# Side-chain edits at the interface of a minibinder and a Streptomyces S1 domain

The surface covered by the binder lay on an S1 RNA-binding domain-containing protein from an unclassified Streptomyces. It combined an exposed hydrophobic patch with basic side chains on one flank and a loop of mostly small, polar or aliphatic residues on another. All structures and outcomes described here were computed, and none came from a binding assay.

Target sequence: MTRGEIRTGTVTSIAPYGVFVDIGGTEGMINAAELSWQSFAQCTDVVEVGQEVTVEVLDVDLARERISLSRKALLEDPLPSFVPRVGEIVSGRVTKLVPFGAFVRIGGGEDGFEGLVHNSELAEGAVARPEDVVAVGDELVVKITQVDRERHRMALSHRQTFGPAACAPEEDR

Starting sequence of the 64-residue minibinder: SYEEYYKKFGLFPTLKMLKKEKKEYKKIVDPYEREYYLEYIIAARKVIKEKIKTGDYTPNDKNQ

Predicted structure:
């Protein structure tokens, strides 16, 4: 078994930090970071025990008897498709609230991606808590303001969708 | 920046809230969310440290 090898295996157990997979008489682990391009609250949102998965071998550590696997490496990254869409105003769904803003999913399935609306972009005025303005499950109109491929992030703004001067380029604001 | 936004609106984190947010951070499985949350915690700690240094820190500063 070597790095880069593609195997089909069966999920044997799931921990918070990763997913254990039997890949033909030996066991490897998919770290949570290697499980999906999509956001998830827990690994059981993505896979279940007994599920067949296709993985790539990232590393074989014989000293620790550990095989590192990636499911993510075999999936298409959805973020690059959003680069030409910077500046677009779209509808998304609020998926999670954090003290500094709201995560909003743009698009569906494997083609979708969650971006962040920071508190400063949720309303014109002060936003002490995002739950004062939005709730999980809400549809929210947002502008895609930035796609950061290096950090693998998408920035969104609700505030910039307000009126004709939402993205005014001049001193007027 | 978090610092400028919070100063403008008087929304400063406290040590009590930072302790609570650190506990929430430890529960996050999603690597995507976890990275954002860590940056938030670091920024909050920086704001608190600066307020203490200048003598402007209050434990119940307007975080609500």
């Amino acid at each position: 078994m070597t790095r880069g090898e593609i195997r089909t295996g069966t999920v044997t157990s799931i921990a918070p930090y990763g997913v254990f997979v039997d890949i033909g008489g030996t066991e490897g682990m998919i770290n949570a970071a290697e499980l999906s391009w999509q956001s998830f609250a827990q690994c059981t949102d993505v896979v279940e025990v007994g599920q067949e998965v296709t993985v790539e071998v990232l590393d074989v550590d014989l000293a620790r008897e550990r095989i590192s696997l990636s499911r993510k490496a075999l999936l298409e990254d959805p973020l690059p498709s959003f680069v030409p869409r910077v500046g677009e105003i779209v509808s998304g769904r609020v998926t999670k609230l954090v003290p500094f803003g709201a995560f909003v999913r743009i698009g569906g399935g494997e083609d979708g991606f969650e971006g962040l609306v920071h508190n400063s972009e949720l309303a014109e005025g002060a936003v002490a808590r995002p739950e004062d303005v939005v709730a999980v499950g809400d549809e929210l109109v947002v502008k895609i303001t930035q796609v950061d491929r290096e950090r693998h992030r998408m920035a969104l703004s609700h505030r910039q969708t307000f009126g004709p001067a939402a993205c005014a380029p001049e001193e007027d604001r | 920046s978090y610092e400028e936004y919070y100063k403008k609106f008087g929304l400063f984190p406290t040590l009590k809230m930072l302790k609570k947010e650190k506990k929430e951070y430890k529960k996050i499985v999603d690597p995507y969310e976890r990275e954002y949350y860590l940056e938030y915690i670091i920024a909050a700690r920086k704001v608190i440290k600066e307020k203490i240094k200048t003598g402007d820190y209050t434990p119940n500063d307007k975080n609500q």

Initially, the binder's third helix lay across the target's Val98, Pro99, Phe100, Phe103 and Leu116, with acidic side chains facing Lys96, Arg151 and Arg153. Its second helix touched Pro99, and its N-terminal region followed the target from His118 to Ala128. Each mutant was made from the running best, at first the starting design, and compared with it. Edited residues are always the binder's.

## The hydrophobic patch and its margins

The first mutant, with phenylalanine in place of Tyr2 and leucine in place of Glu39, was flagged as probably binding more loosely than the starting design. Phe2 still rested against the target's Phe100 and His118. Glu39, in the third helix, had formed salt bridges with the target's Arg151 and Arg153, whereas leucine only grazed Arg153. The lost charge pairing was the likelier cause, although the edits were not separated.

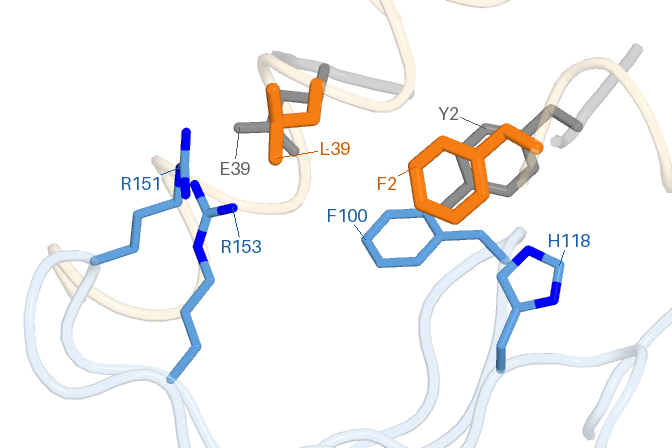
Phenylalanine in place of Tyr2 and leucine in place of Glu39, with old side chains in gray, new ones in orange, and the target's Phe100, His118, Arg151 and Arg153 in blue. Only one of the repeated predictions is pictured each time, with dashes for its possible hydrogen bonds; the text goes by what most predictions agree on, which may be fewer bonds.

With tyrosine in place of Glu21 and asparagine in place of Tyr40, predicted binding was better. Glu21, in the second helix, had touched the target's Pro99; the tyrosine covered Phe100 as well, an aromatic ring being a natural partner for both. Asn40 gave up Pro99 but stayed against Phe100 and hydrogen-bonded to the target's His118. The binder's Tyr5 also gained a hydrogen bond to the target's Asn119. Either edit could have been responsible, and both were carried forward in the new running best.

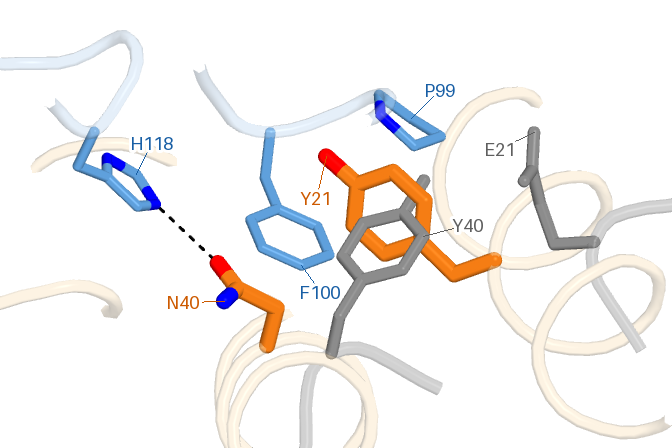
Asparagine in place of Tyr40 and tyrosine in place of Glu21, beside the target's Pro99, Phe100 and His118.

Arginine in place of both Tyr2 and Lys20, together with proline in place of Tyr21, was predicted to disfavor binding strongly. The mutant could not be placed reliably on the target. Tyr2 had contacted the target's His118, Lys20 its Pro99, and Tyr21 both Pro99 and Phe100. Proline removed the aromatic ring and may also have distorted the second helix, since it cannot donate a backbone hydrogen bond.

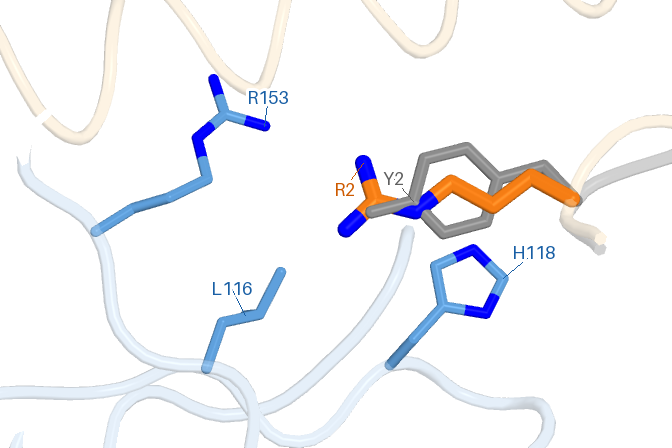
Arginine in place of Tyr2, with the target's Leu116, His118 and Arg153.

Benchmarked against the running best, the mutant with isoleucine in place of Tyr21, alanine in place of Tyr37 and leucine in place of Glu39 ranked far lower for predicted binding. No dependable arrangement of the complex emerged. Tyr37, in the third helix, had covered the target's Val98, Pro99 and Phe100, an area that a methyl group could hardly span. Its loss coincided with that of the Tyr21 ring and the Glu39 charge, so the damage could not be apportioned.

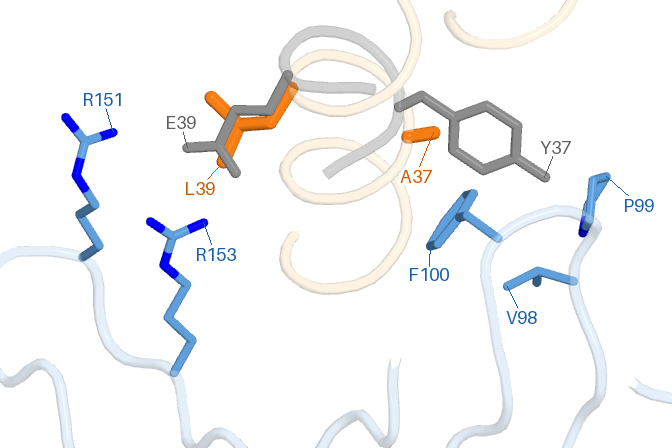
Alanine in place of Tyr37 and leucine in place of Glu39, with the target's Val98, Pro99, Phe100, Arg151 and Arg153.

## The start of the third helix and the basic flank

Methionine in place of Phe9, histidine in place of Tyr32 and aspartate in place of Glu35 gave a mutant flagged as probably looser than the running best. Phe9 had lain against the target's Ala126 and Ala128, but the flexible methionine found no stable partner. His32 kept the tyrosine's contact with the target's His152, hydrogen-bonded to its backbone, and reached Phe113 and Arg153. The shorter Asp35 exchanged a salt bridge with Arg151 for one with Arg153. The gains at position 32 apparently did not offset the other changes.

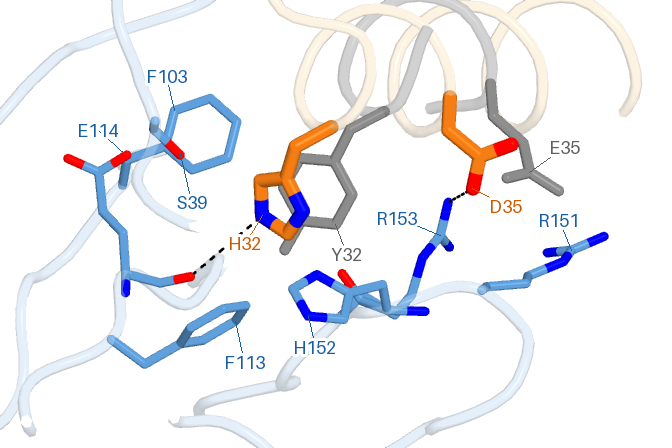
Histidine in place of Tyr32 and aspartate in place of Glu35, among the target's Phe113, Arg151, His152 and Arg153.

With tryptophan in place of Tyr6, glycine in place of Asp30 and valine in place of Glu35, computed binding was far worse. Tyr6 had brushed the target's Phe100 and His118, while tryptophan made no lasting contact, and Val35 could not keep the salt bridge to Arg151. The binder shifted: its loop at Val29 and Gly30 formed backbone hydrogen bonds with the target's Ala41, while Tyr5 lost its hydrogen bond to Asn119. The new loop contacts seemed poor compensation.

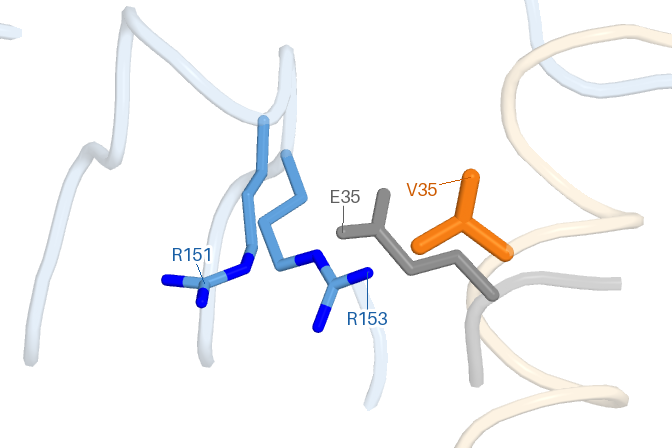
Valine in place of Glu35, facing the target's Arg151 and Arg153.

Glutamine in place of both Lys8 and Pro13, with threonine in place of Tyr32, was predicted to favor binding. Gln8 touched the target's Ala126 as lysine had, and Gln13 just reached Ala128, where proline had made no steady contact. Thr32 sat against the target's Arg153 instead of His152, and the binder's Glu35 drew back from Arg151. These modest changes did not clearly explain the gain, though removing proline may have steadied the second helix. The mutant became the running best, carrying all three edits forward.

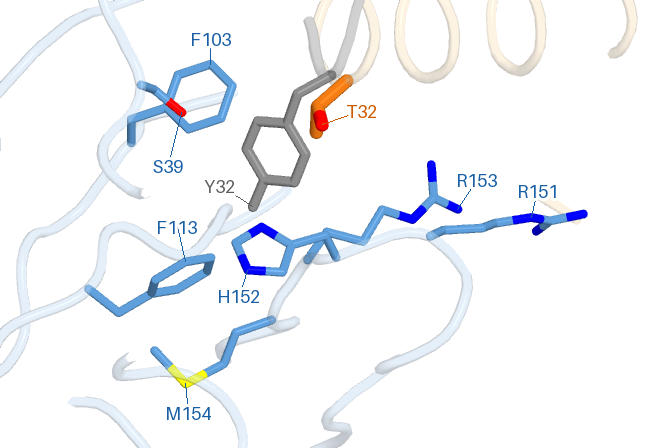
Threonine in place of Tyr32, with target residues including Phe103, Arg151, His152 and Arg153.

## The first helix and the central contacts

The mutant with isoleucine in place of Tyr5, alanine in place of Gln8 and isoleucine in place of Gln13 ranked far below the running best in predicted binding. Tyr5, in the first helix, had lain along the target's His118, Asn119, Ser120 and Val127, hydrogen-bonding to Asn119 and the Val127 backbone. Isoleucine, shorter and without a hydroxyl, retained only His118. Ala8 and Ile13 lost touch with the target, so the combined edits stripped much of the contact with this loop.

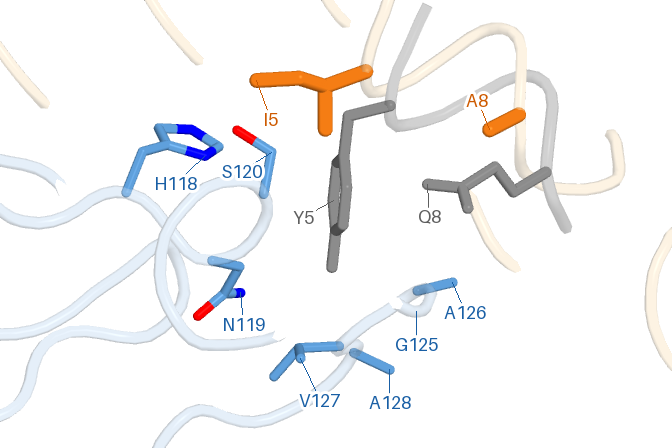
Isoleucine in place of Tyr5 and alanine in place of Gln8, beside the target's His118, Asn119, Ser120, Ala126 and Val127.

A mutant carrying asparagine in place of Tyr6 and leucine in place of Glu39 was flagged as probably much looser than the running best. Asn6 lost the tyrosine's marginal contacts, and Leu39 again forfeited the salt bridges to the target's Arg151 and Arg153. New hydrogen bonds from the binder's Thr32 and Tyr36 to the target backbone did not rescue it. The result again implicated the charge at position 39, although Tyr6 may have helped to support the binder's fold.

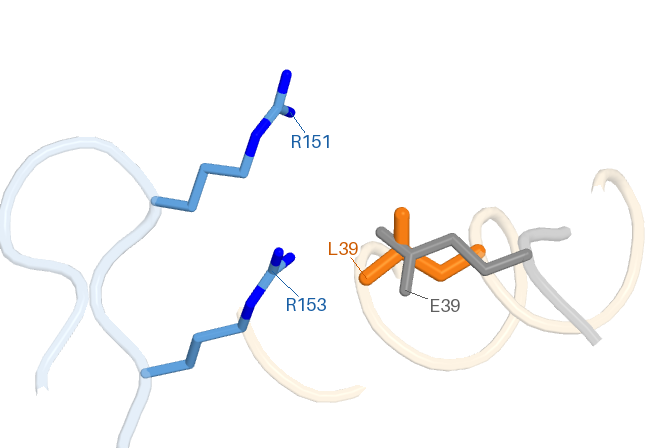
Leucine in place of Glu39, facing the target's Arg151 and Arg153.

With alanine in place of Tyr21 and lysine in place of Tyr37, modelled binding was far worse. The prediction settled on no trustworthy complex. These tyrosines had jointly covered the target's Pro99 and Phe100, and neither a methyl group nor a flexible, charged chain offered a comparable flat surface.

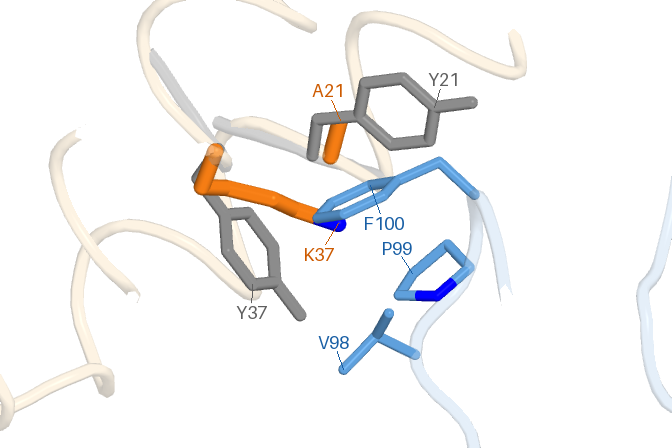
Lysine in place of Tyr37 and alanine in place of Tyr21, laid onto the earlier design's pose beside the target's Val98, Pro99 and Phe100.

Leucine in place of Glu35 and lysine in place of Glu39 were together predicted to disfavor binding strongly. The binder's position became uncertain. Glu35 had by now been only lightly in touch with the target's Arg151 and Arg153, whereas Glu39 had formed salt bridges with them. Turning this acidic face positive plausibly replaced attraction with repulsion.

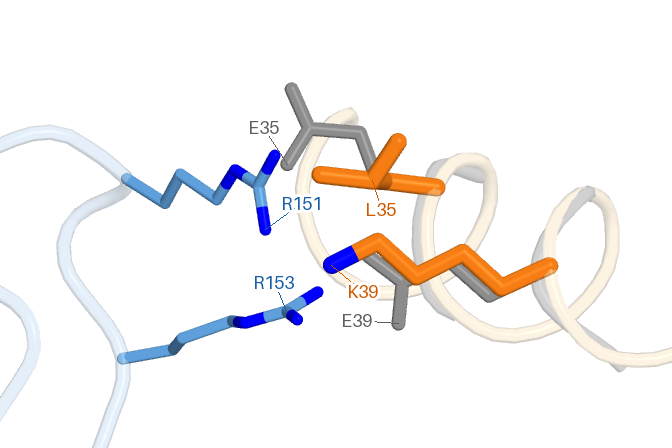
Lysine in place of Glu39 and leucine in place of Glu35, laid onto the earlier design's pose beside the target's Arg151 and Arg153.

## The face of the third helix

Benchmarked against the running best, the mutant with asparagine in place of Gln8 and leucine in place of Tyr36 ranked about equally for predicted binding, and was not kept. Asn8 preserved the contact with the target's Ala126. Leu36, in the third helix, met the same target residues as the tyrosine: Phe100, Phe103, Leu116 and Arg153. This largely nonpolar site appeared to accept an aliphatic side chain as readily as a ring.

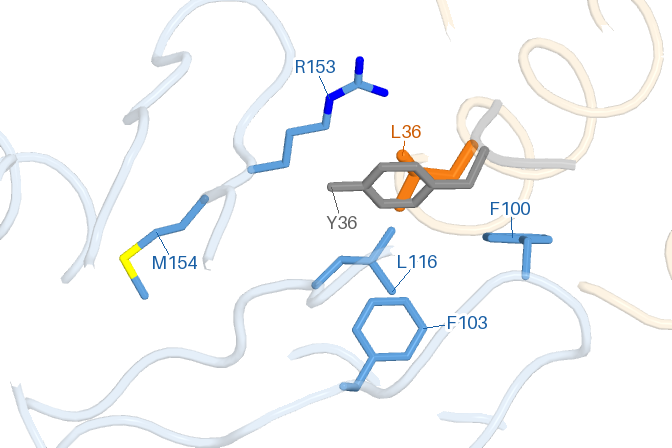
Leucine in place of Tyr36, among the target's Phe100, Phe103, Leu116, Arg153 and Met154.

Leucine in place of Tyr36, now with isoleucine in place of both Arg45 and Lys49, was flagged as probably indistinguishable in binding from the running best. Leu36 again reproduced the tyrosine's contacts. Positions 45 and 49, farther along the third helix, did not engage the target before or after, so their added hydrophobicity presumably had nothing to act on. The running best was retained.

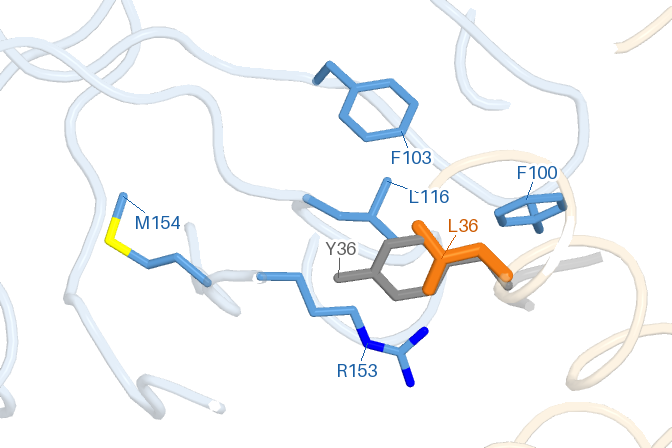
Leucine in place of Tyr36, set against the target's Phe100, Phe103, Leu116 and Arg153.

With leucine in place of Glu24, phenylalanine in place of Tyr37 and aspartate in place of Glu39, predicted binding was essentially unaffected, and the edits were not adopted. Leu24 touched the target's Pro99 as glutamate had, Phe37 still covered Val98, Pro99 and Phe100, and Asp39 kept the salt bridges to Arg151 and Arg153. The ring at position 37 and the charge at 39 thus seemed to matter more than the hydroxyl or the exact chain length.

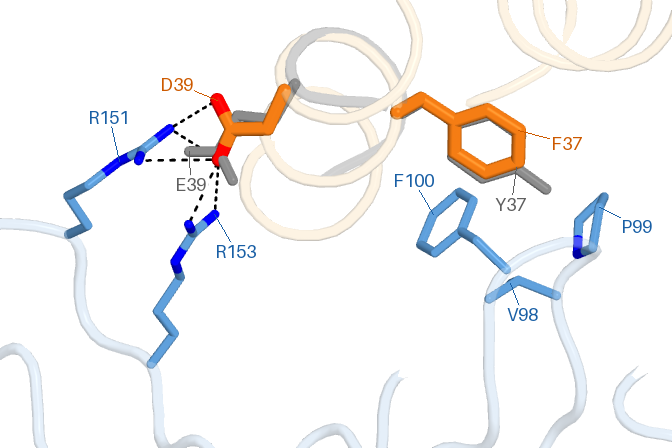
Phenylalanine in place of Tyr37 and aspartate in place of Glu39, with the target's Val98, Pro99, Phe100, Arg151 and Arg153.

## The His118 flank and the arginine pair

Histidine in place of Tyr2 and lysine in place of Tyr5 were predicted to disfavor binding heavily. No credible placement of the binder was found. Both tyrosines had contacted the target's His118, and Tyr5 had also hydrogen-bonded to the adjoining loop. A flexible lysine probably could not reproduce that fit, although His2 may have shared the blame.

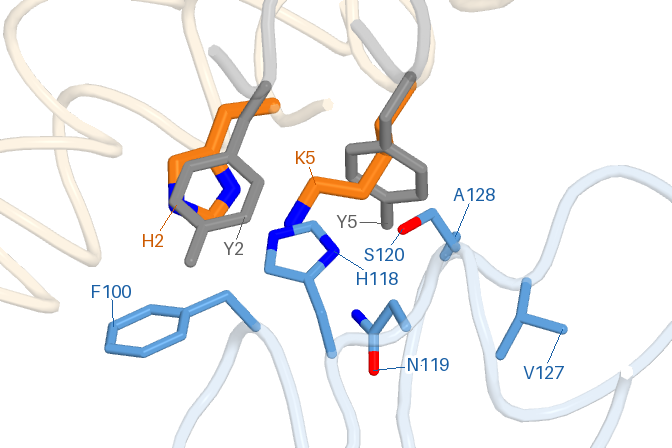
Lysine in place of Tyr5 and histidine in place of Tyr2, laid onto the earlier design's pose near the target's His118, Asn119, Ser120 and Val127.

Against the running best, the mutant with isoleucine in place of Met17, lysine in place of Glu35 and isoleucine in place of Glu39 ranked far lower for computed binding. It too lacked a well-defined complex. Met17, in the second helix, had touched the target's Ala128. The other edits removed the acids facing Arg151 and Arg153 and added a positive charge, which offered the more obvious explanation.

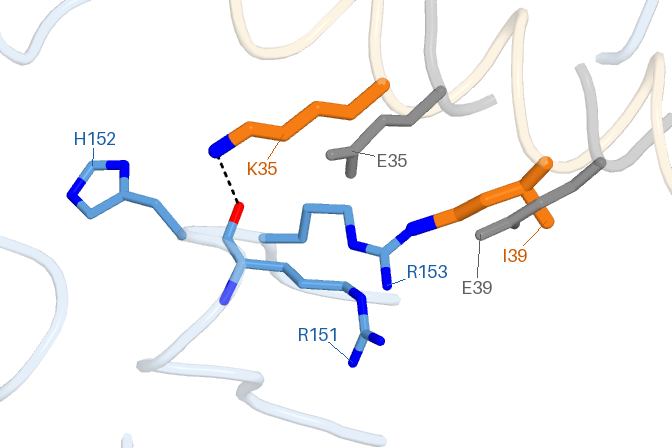
Isoleucine in place of Glu39 and lysine in place of Glu35, with the target's Arg151, His152 and Arg153.

Tryptophan in place of Tyr5, asparagine in place of Gln8 and lysine in place of Glu39 gave a mutant flagged as probably far looser than the running best. Trp5 still lay along the target's His118, Asn119 and Ser120 but lacked the tyrosine's hydrogen bonds, suggesting that an aromatic ring alone was insufficient. Lys39 brought a like charge close to Arg153, a second possible cause. The binder shifted, and its Asn8, Phe9 and Met17 came away from the target's Ala126 and Ala128.

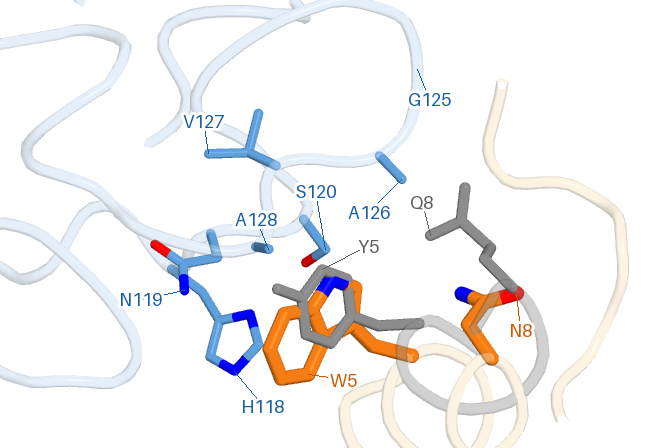
Tryptophan in place of Tyr5 and asparagine in place of Gln8, beside the target's His118, Asn119, Ser120, Ala126 and Val127.

With valine in place of Gln8, methionine in place of Lys20 and histidine in place of Asn40, predicted binding was worse. Val8 only skimmed the target's Ala126, while Met20 kept the contact with Pro99. His40 touched Phe100 and His118 but lost the asparagine's hydrogen bond. Its bulk may have disturbed the surrounding fit, since the binder's Tyr21 left Phe100 and its Tyr5 no longer packed against Ser120 and Val127.

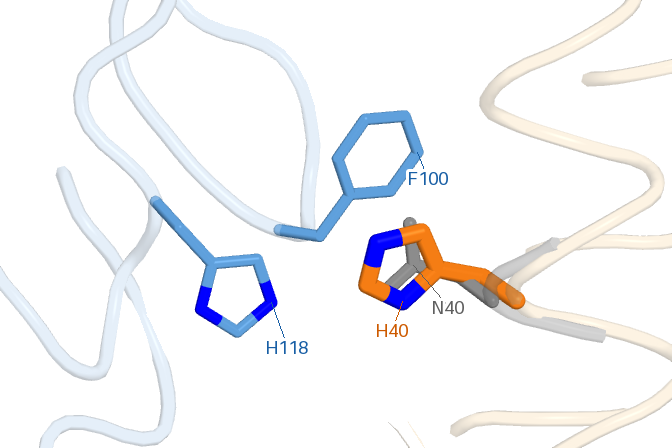
Histidine in place of Asn40, with the target's Phe100 and His118.

Isoleucine in place of Leu15 and leucine in place of Tyr36 had a roughly neutral influence on predicted binding. Position 15, in the second helix, stayed out of the interface, and Leu36 once more met the target's Phe100, Phe103, Leu116 and Arg153. Neither edit was carried forward.

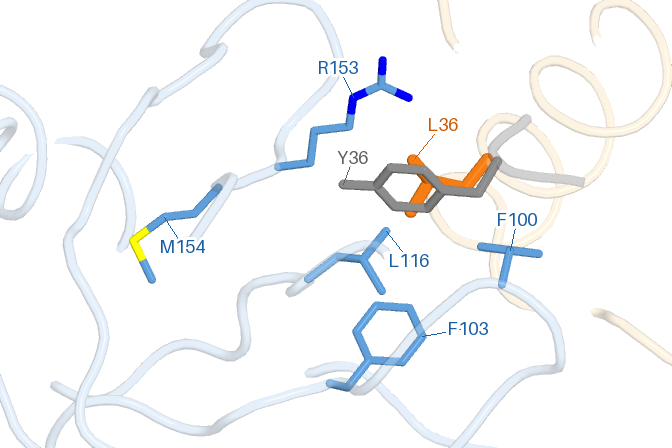
Leucine in place of Tyr36, beside the target's Phe100, Phe103, Leu116 and Met154.

## What the target wants from a binder

The best design overall was the seventh mutant, which differed from the start by Gln8, Gln13, Tyr21, Thr32 and Asn40. It ranked far above the starting design in predicted binding, and its interface was modelled with confidence.

Final sequence: SYEEYYKQFGLFQTLKMLKKYKKEYKKIVDPTEREYYLENIIAARKVIKEKIKTGDYTPNDKNQ

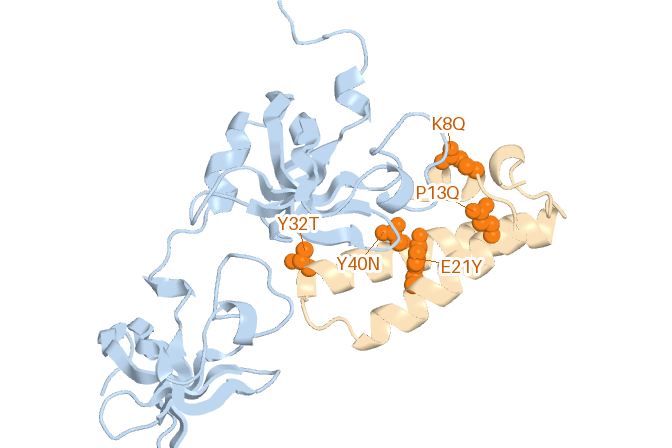
The whole final complex, with the target in pale blue, the binder in pale orange, and side chains that differ from the start as orange spheres.

Because edits always came in combination, the preferences at individual positions remained inferences. Over the target's Val98, Pro99 and Phe100, the predictions favored aromatic cover, from tyrosine at binder position 21 and tyrosine or phenylalanine at 37. Position 36, against Phe103 and Leu116, accepted either tyrosine or leucine. Opposite Arg151 and Arg153, they favored an acid at position 39, whether glutamate or aspartate. On the other flank, they favored tyrosine at position 5, hydrogen-bonding to Asn119 and the Val127 backbone, along with a compact asparagine at 40 for His118 and phenylalanine at 9 against Ala126 and Ala128. The untested salt bridge between the binder's Glu33 and the target's Lys96 was also present in the final model.

The predictions argued against neutral or positive side chains facing the arginine pair, against losing the rings over Pro99 and Phe100, and against replacing the binder's Tyr5, even with a larger aromatic. Added hydrophobicity away from the interface brought no predicted benefit.